# A minibinder against a Bacteroidota cupin domain

The target was a cupin domain-containing protein from Bacteroidota.

Target sequence: MSQHFYYFSELPKLAGPNQLFDVRFISTANITVAFNTLKAGAAVPRHEHLHETIDYVEEGQLEVEINGQTRLMLAGMVARIPSHVPHSARAITDCKVINIFYPVREDFSKM

Starting binder: DEEERKKRKDRILKFVRDHPEEFREIAELVDKMDDPDLQEEFFKKALEKLFKKYGVDFTPEERKEVMEMLFPF

Backbone model:
Amino acid sequence: MSQHFYYFSELPKLAGPNQLFDVRFISTANITVAFNTLKAGAAVPRHEHLHETIDYVEEGQLEVEINGQTRLMLAGMVARIPSHVPHSARAITDCKVINIFYPVREDFSKM
Amino acid sequence: DEEERKKRKDRILKFVRDHPEEFREIAELVDKMDDPDLQEEFFKKALEKLFKKYGVDFTPEERKEVMEMLFPF
């Protein structure tokens, strides 16, 4: 693969069953960046995973719990979630969030 | 150990892809709940019911992977 530059519309969409999440993503060998649009009310149950994550809230109000601490994240806020740290989220409004995952989310490309 | 992990992921991905409507229903019900403890309890029970219906048995780790696919965050 020799392509280095992309328009956003060229990025693959995640083909998952949950219609409250509209996700486009791109991966390198080591990381996945997801451009996640959440409809108001979209919820992520408390869970933990191997992937360490950076979440950047570009637009909207996103309630996030990390390791038992809850914060209302607004546009411009960043969350750092180390590997295996429990977390949950709920979109209070429509949100646009950039998620950065390490290691790569192979499940995204296989869906 | 790496190859086993990959095999488990492939089995889970296939199961989710094979039952899109049922997983969509589960996700919709979870999204209507506003209590994280109720969401977790419901999701666990809903998966157990679905696995029993189709005669499959997935490990606790495989069940966590389903969560990640339904709630990609």

All structures and changes in binding described here were computed rather than measured.

## Contacts from the three helices

Variant F23P+E68Y had lower predicted affinity than the starting design, the first incumbent. Binder F23, in helix 1, had rested against target P17, while E68, in helix 3, had touched target H49 and made a backbone hydrogen bond to R105. The variant could not be placed reliably on the target. Proline may have disrupted the helix, although the tyrosine could also have contributed.

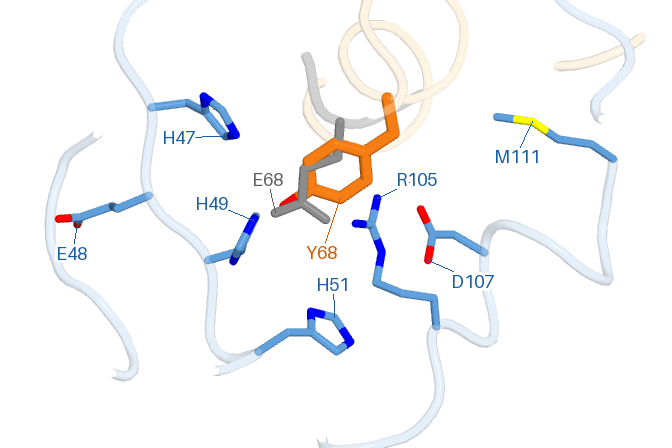
E68Y near target H49, R105 and D107, with the old side chain gray, the new one orange and target residues blue. In every panel, a dashed line is a polar contact in that particular model; some don't hold up in repeat predictions, and the text doesn't count them.

Consider E40D+M67L, which left predicted binding about the same. In helix 2, the shorter aspartate gave up the salt bridge to target R46. In helix 3, leucine kept target H47 but lost P45. Neither lost contact appeared essential, and the incumbent stayed.

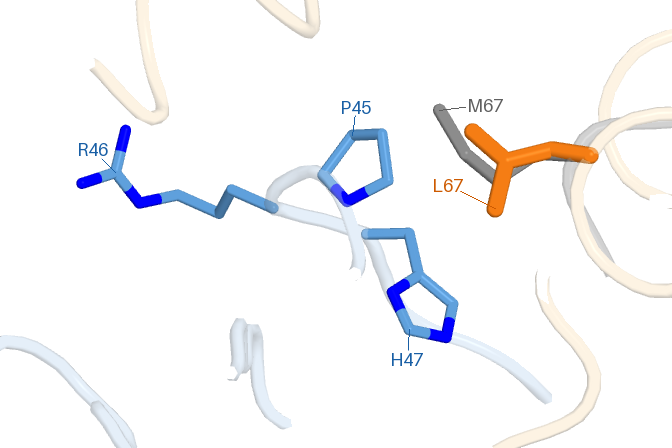
M67L beside target P45, R46 and H47.

Binding under P20F was predicted to improve. The helix 1 proline had only grazed target P17, whereas phenylalanine lay against A15, G16, P17 and M111. Binder V16 also reached target M111, although some contacts elsewhere lapsed, including the salt bridge from binder D10 to target K110. A broad ring probably suited this exposed, largely nonpolar surface, and removing proline may have steadied the helix. P20F was carried forward.

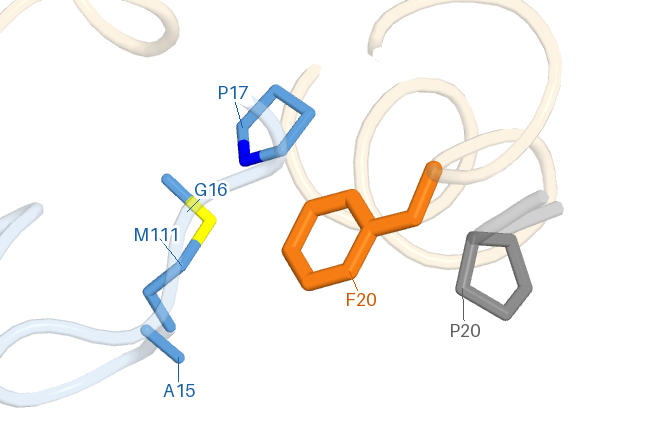
P20F with target A15, G16, P17 and M111.

A27L+P36V, compared with the incumbent, produced tighter predicted binding. Leucine in helix 1 added target P17 to the N18 contact that alanine had made. Valine in helix 2 settled against target R46, which proline had only brushed, and the binder's D10 salt bridge returned. Fuller nonpolar contact at either site could explain the gain, and both substitutions were kept.

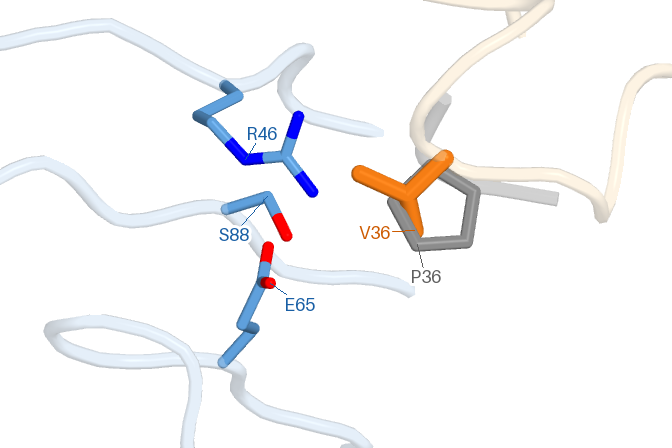
P36V near target R46, E65 and S88.

## Helix 1 and the target's P17 loop

Variant F20Y+R24Y had lower predicted affinity than the incumbent. Binder Y24 touched target P17 and Q19 as arginine had, but Y20 lost target A15, and binder V16 and R17 lost target M111. The added hydroxyl at position 20 may have shifted the ring, though its effect was not isolated.

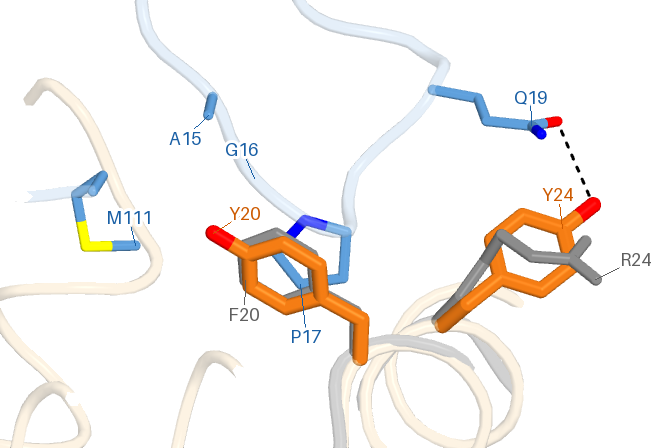
F20Y+R24Y with target A15, G16, P17, Q19 and M111.

Consider V30I+D31N, which improved predicted binding and entered the incumbent. Isoleucine met target P45, as valine had. Asparagine preserved the aspartate's hydrogen bonds to target N18 and the A43 backbone, along with its contact with L20, while binder Q39 lost target P45. These contacts did not explain the gain. A neutral amide may have been cheaper to bury, or isoleucine may have fitted more snugly.

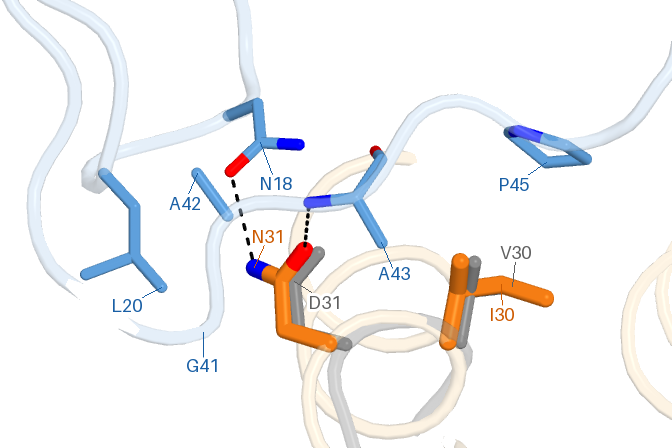
V30I+D31N with target N18, L20, A43 and P45.

Binding under E28M+N31G was predicted to be greatly impaired. Binder E28 had only skimmed target Q19, and methionine found no lasting partner. Glycine surrendered both of N31's hydrogen bonds and its contact with target L20. Losing this polar anchor, and putting a flexible residue in helix 1, seemed the likelier cause. The pair was discarded.

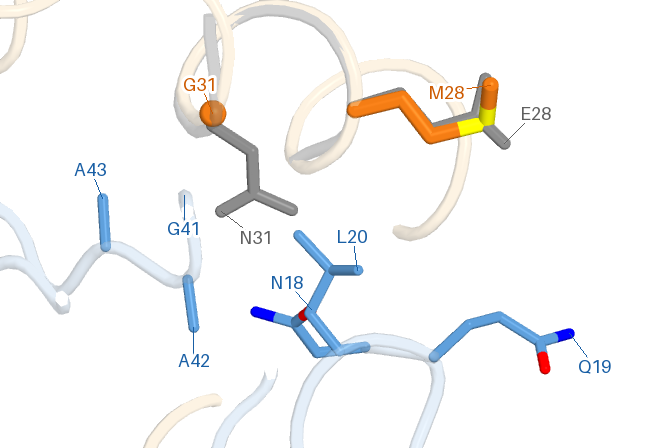
E28M+N31G near target N18, Q19, L20 and A43.

R24L+D34W, set against the incumbent, produced much looser predicted binding. Leucine scarcely reached target P17 and Q19, which arginine had covered. Tryptophan, in the loop after helix 1, touched target R90 as aspartate had, but without a complementary charge. Binder V16, R17 and F20 all lost target M111, suggesting that helix 1 had shifted, and new contacts with target P45 did not compensate.

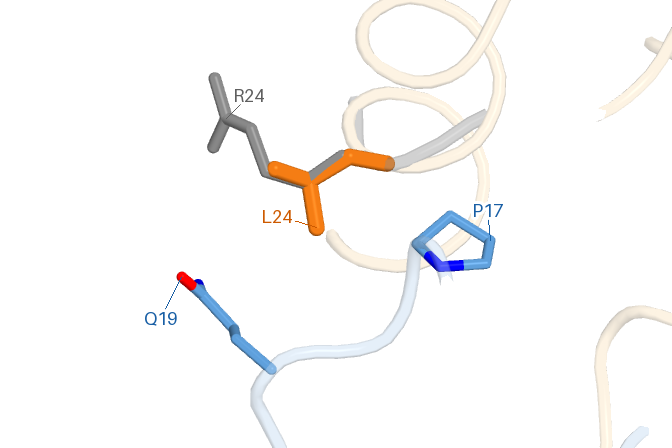
R24L beside target P17 and Q19.

## The charged rim, the loop and the F73 pocket

Variant K6R had predicted affinity similar to the incumbent's and was not adopted. Lysine, early in helix 1, had no persistent partner. Arginine came near the like-charged target K110, apparently at little cost in this peripheral position.

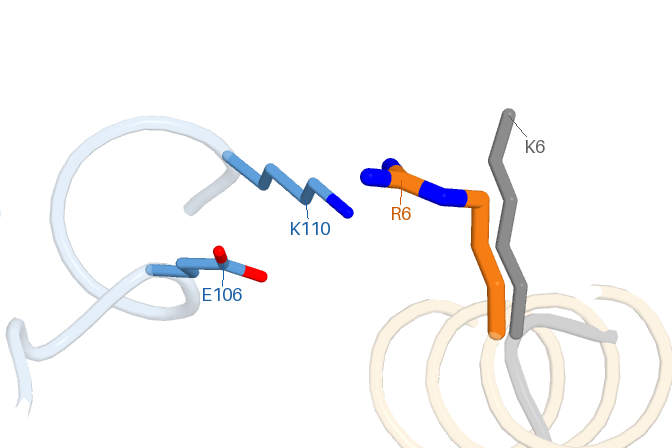
K6R near target E106 and K110.

Consider D34E+F73I, which worsened predicted binding. Glutamate preserved the loop's contact with target R90. The binder's C-terminal F73 had filled a pocket lined by target F21, N36, L38, V44, D55, L62, A89 and V97, with backbone hydrogen bonds to H47 and H49. Isoleucine retained only F21, V44 and the bond to H47. The smaller, branched side chain probably left the pocket underfilled.

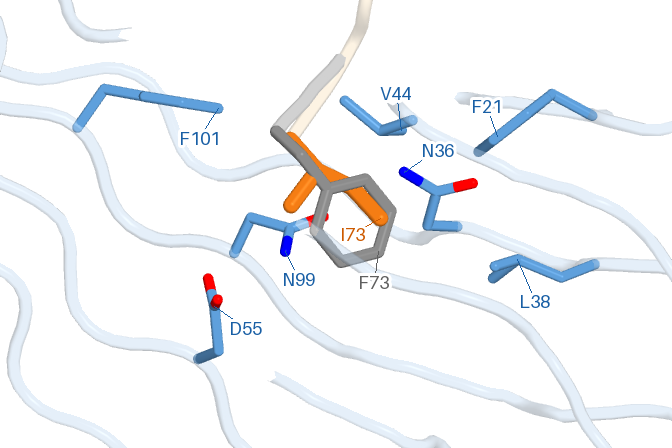
F73I among target F21, N36, L38, V44 and D55.

Binding under F20W+L27R was predicted to be impaired. Tryptophan kept target A15, G16 and M111 but lost P17. Arginine touched target P17 and hydrogen-bonded to its backbone, but gave up leucine's contact with N18. Binder F23 and L70 also lost target P17, so the bulkier pair may have disturbed the nonpolar cluster around that proline.

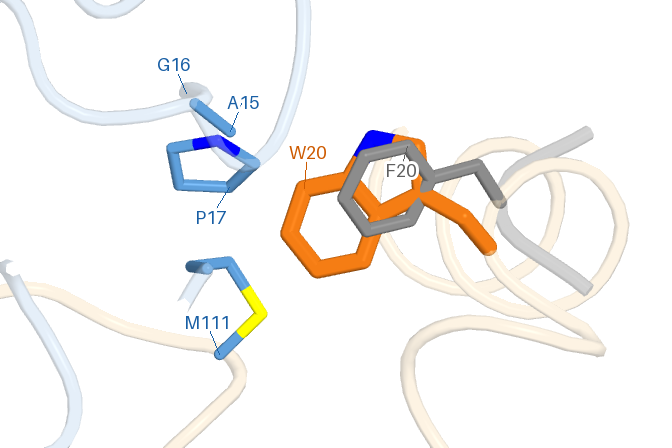
F20W with target A15, G16, P17 and M111.

R17E+F20Y, compared with the incumbent, produced looser predicted binding. Binder R17 had hydrogen-bonded to the target K110 backbone and touched M111. Glutamate, which cannot normally donate such a bond, did neither. Tyrosine gained a hydrogen bond to the target G16 backbone but lost A15 and M111. A weakened hold on the target's C-terminal end was a plausible cause, and the incumbent stood.

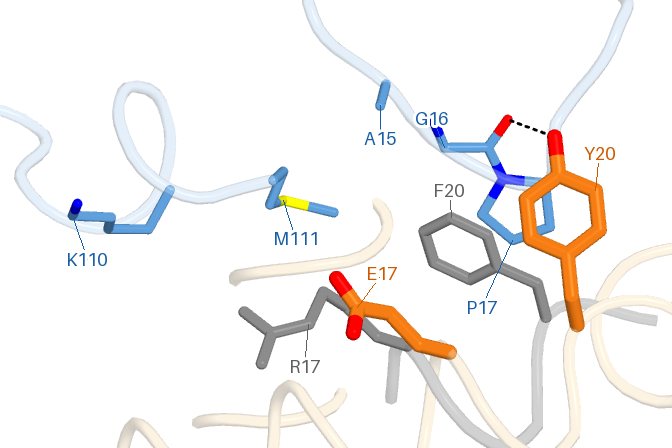
R17E+F20Y with target A15, G16, P17, K110 and M111.

Variant K64R roughly matched the incumbent in predicted affinity and was not retained. Lysine in helix 3 had formed a salt bridge with target E48, whereas arginine simply lay against it. Exact pairing seemed to matter little here, at least with the positive charge preserved.

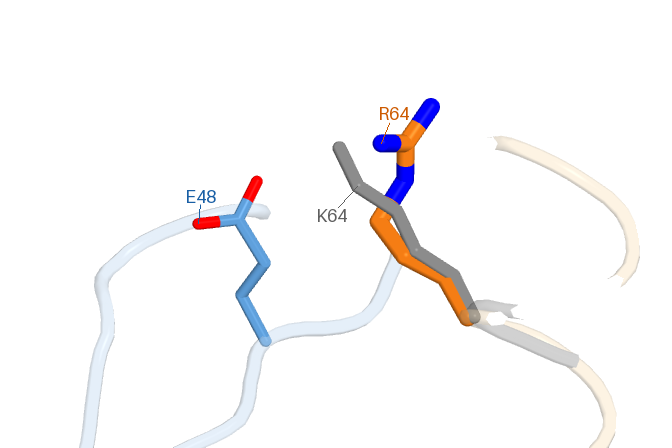
K64R beside target E48.

Consider F23Y+F73N, which greatly worsened predicted binding. Binder F23 had touched target P17 and F73 had occupied the pocket, but the variant yielded no trustworthy arrangement from which to read new contacts. A small polar amide was probably a poor match for the mostly hydrophobic pocket, though F23Y may have shared responsibility.

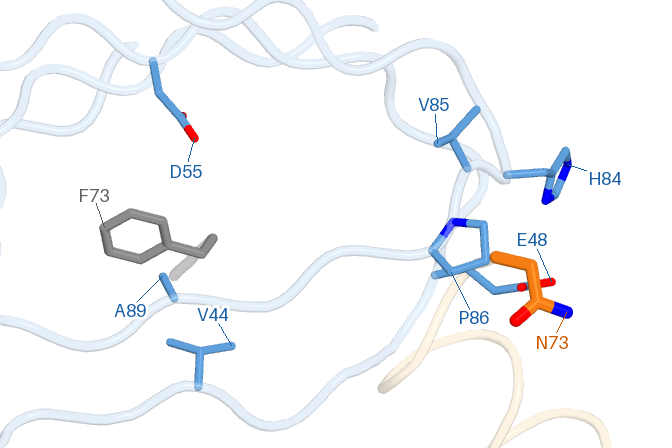
F73N, laid onto the earlier design's pose, near target V44, E48, D55 and A89.

Binding under D34K+E40K was predicted to be severely impaired. Binder D34 had touched target R90, and E40 had formed a salt bridge with target R46. The variant's position on the target was uncertain, but repulsion between the lysines and these arginines was a reasonable inference. Since the variant containing E40D had been tolerated, charge may have mattered more than the bridge itself.

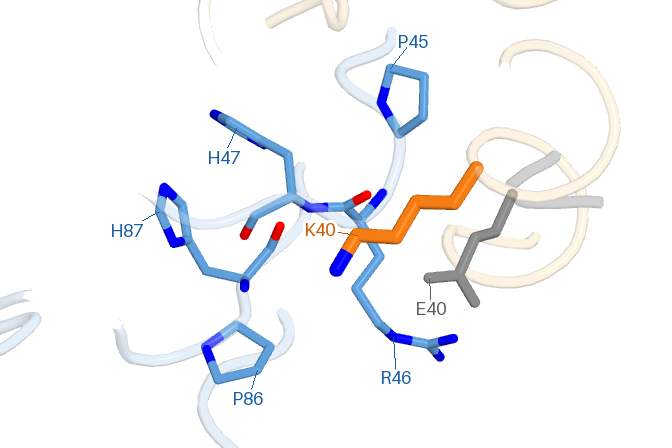
E40K, laid onto the earlier design's pose, near target P45, R46 and H47.

## Nonpolar contacts on helices 2 and 3

F43L+M69V, set against the incumbent, produced tighter predicted binding. Leucine in helix 2 kept phenylalanine's contact with target P45, and valine in helix 3 added target M111 to methionine's contact with D107. Binder Q39 gained target P45 and F71 gained H47, while binder F20, E68 and L70 each lost a contact. The smaller side chains may have let the helices settle better, but the mixed changes gave no clear explanation. Both substitutions were kept.

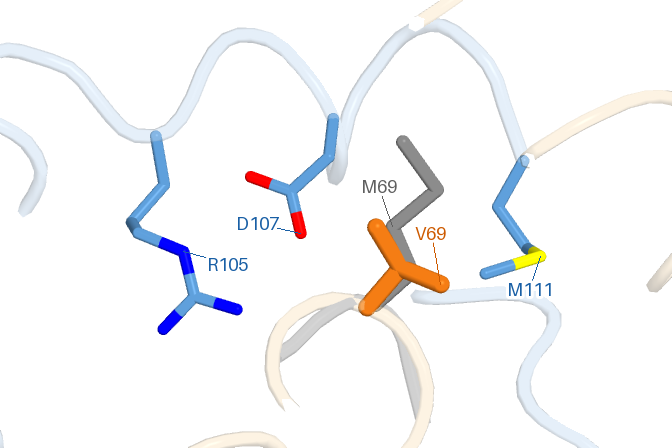
M69V with target R105, D107 and M111.

## The interface as a whole

The best design combined P20F, A27L, V30I, D31N, P36V, F43L and M69V. Its predicted binding was far better than the starting design's, and its interface was modelled with confidence.

Final binder: DEEERKKRKDRILKFVRDHFEEFREILELINKMDDVDLQEEFLKKALEKLFKKYGVDFTPEERKEVMEVLFPF

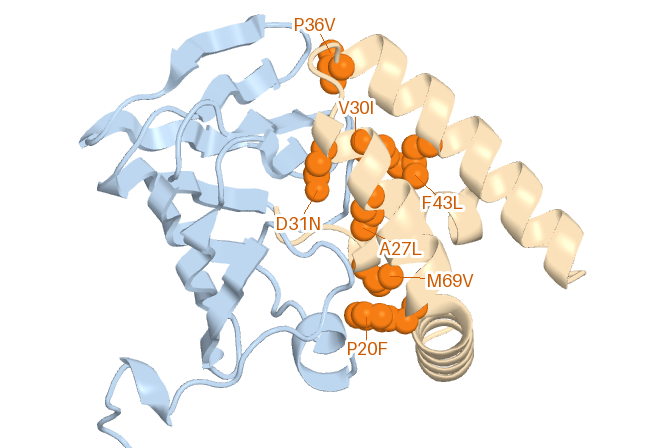
The final complex, with the target pale blue, the binder pale orange and side chains that differ from the start as orange spheres.

The predictions favored phenylalanine at binder position 73, filling the pocket around target F21, L38 and V44. They also favored a nonpolar cover for the target's P17 loop, supplied by binder F20, F23 and L27. Only P20F was shown to help on its own, as the other gains came in pairs. Aliphatic residues at binder positions 30, 36, 43 and 69 suited the surfaces at target P45, R46 and M111.

Among polar contacts, the preferred design had N31 hydrogen-bonding to target N18 and A43, R17 reaching the target K110 backbone, R24 lying along target P17 and Q19, and acidic residues at 34 and 40 facing target R90 and R46. Binder positions 6, 64 and 67 tolerated conservative changes.

The predictions disfavored variants with a smaller or polar residue at binder position 73, tyrosine or tryptophan at 20, proline at 23, glycine at 31, or lysines facing the target's arginines, although each of these was tested only alongside another substitution.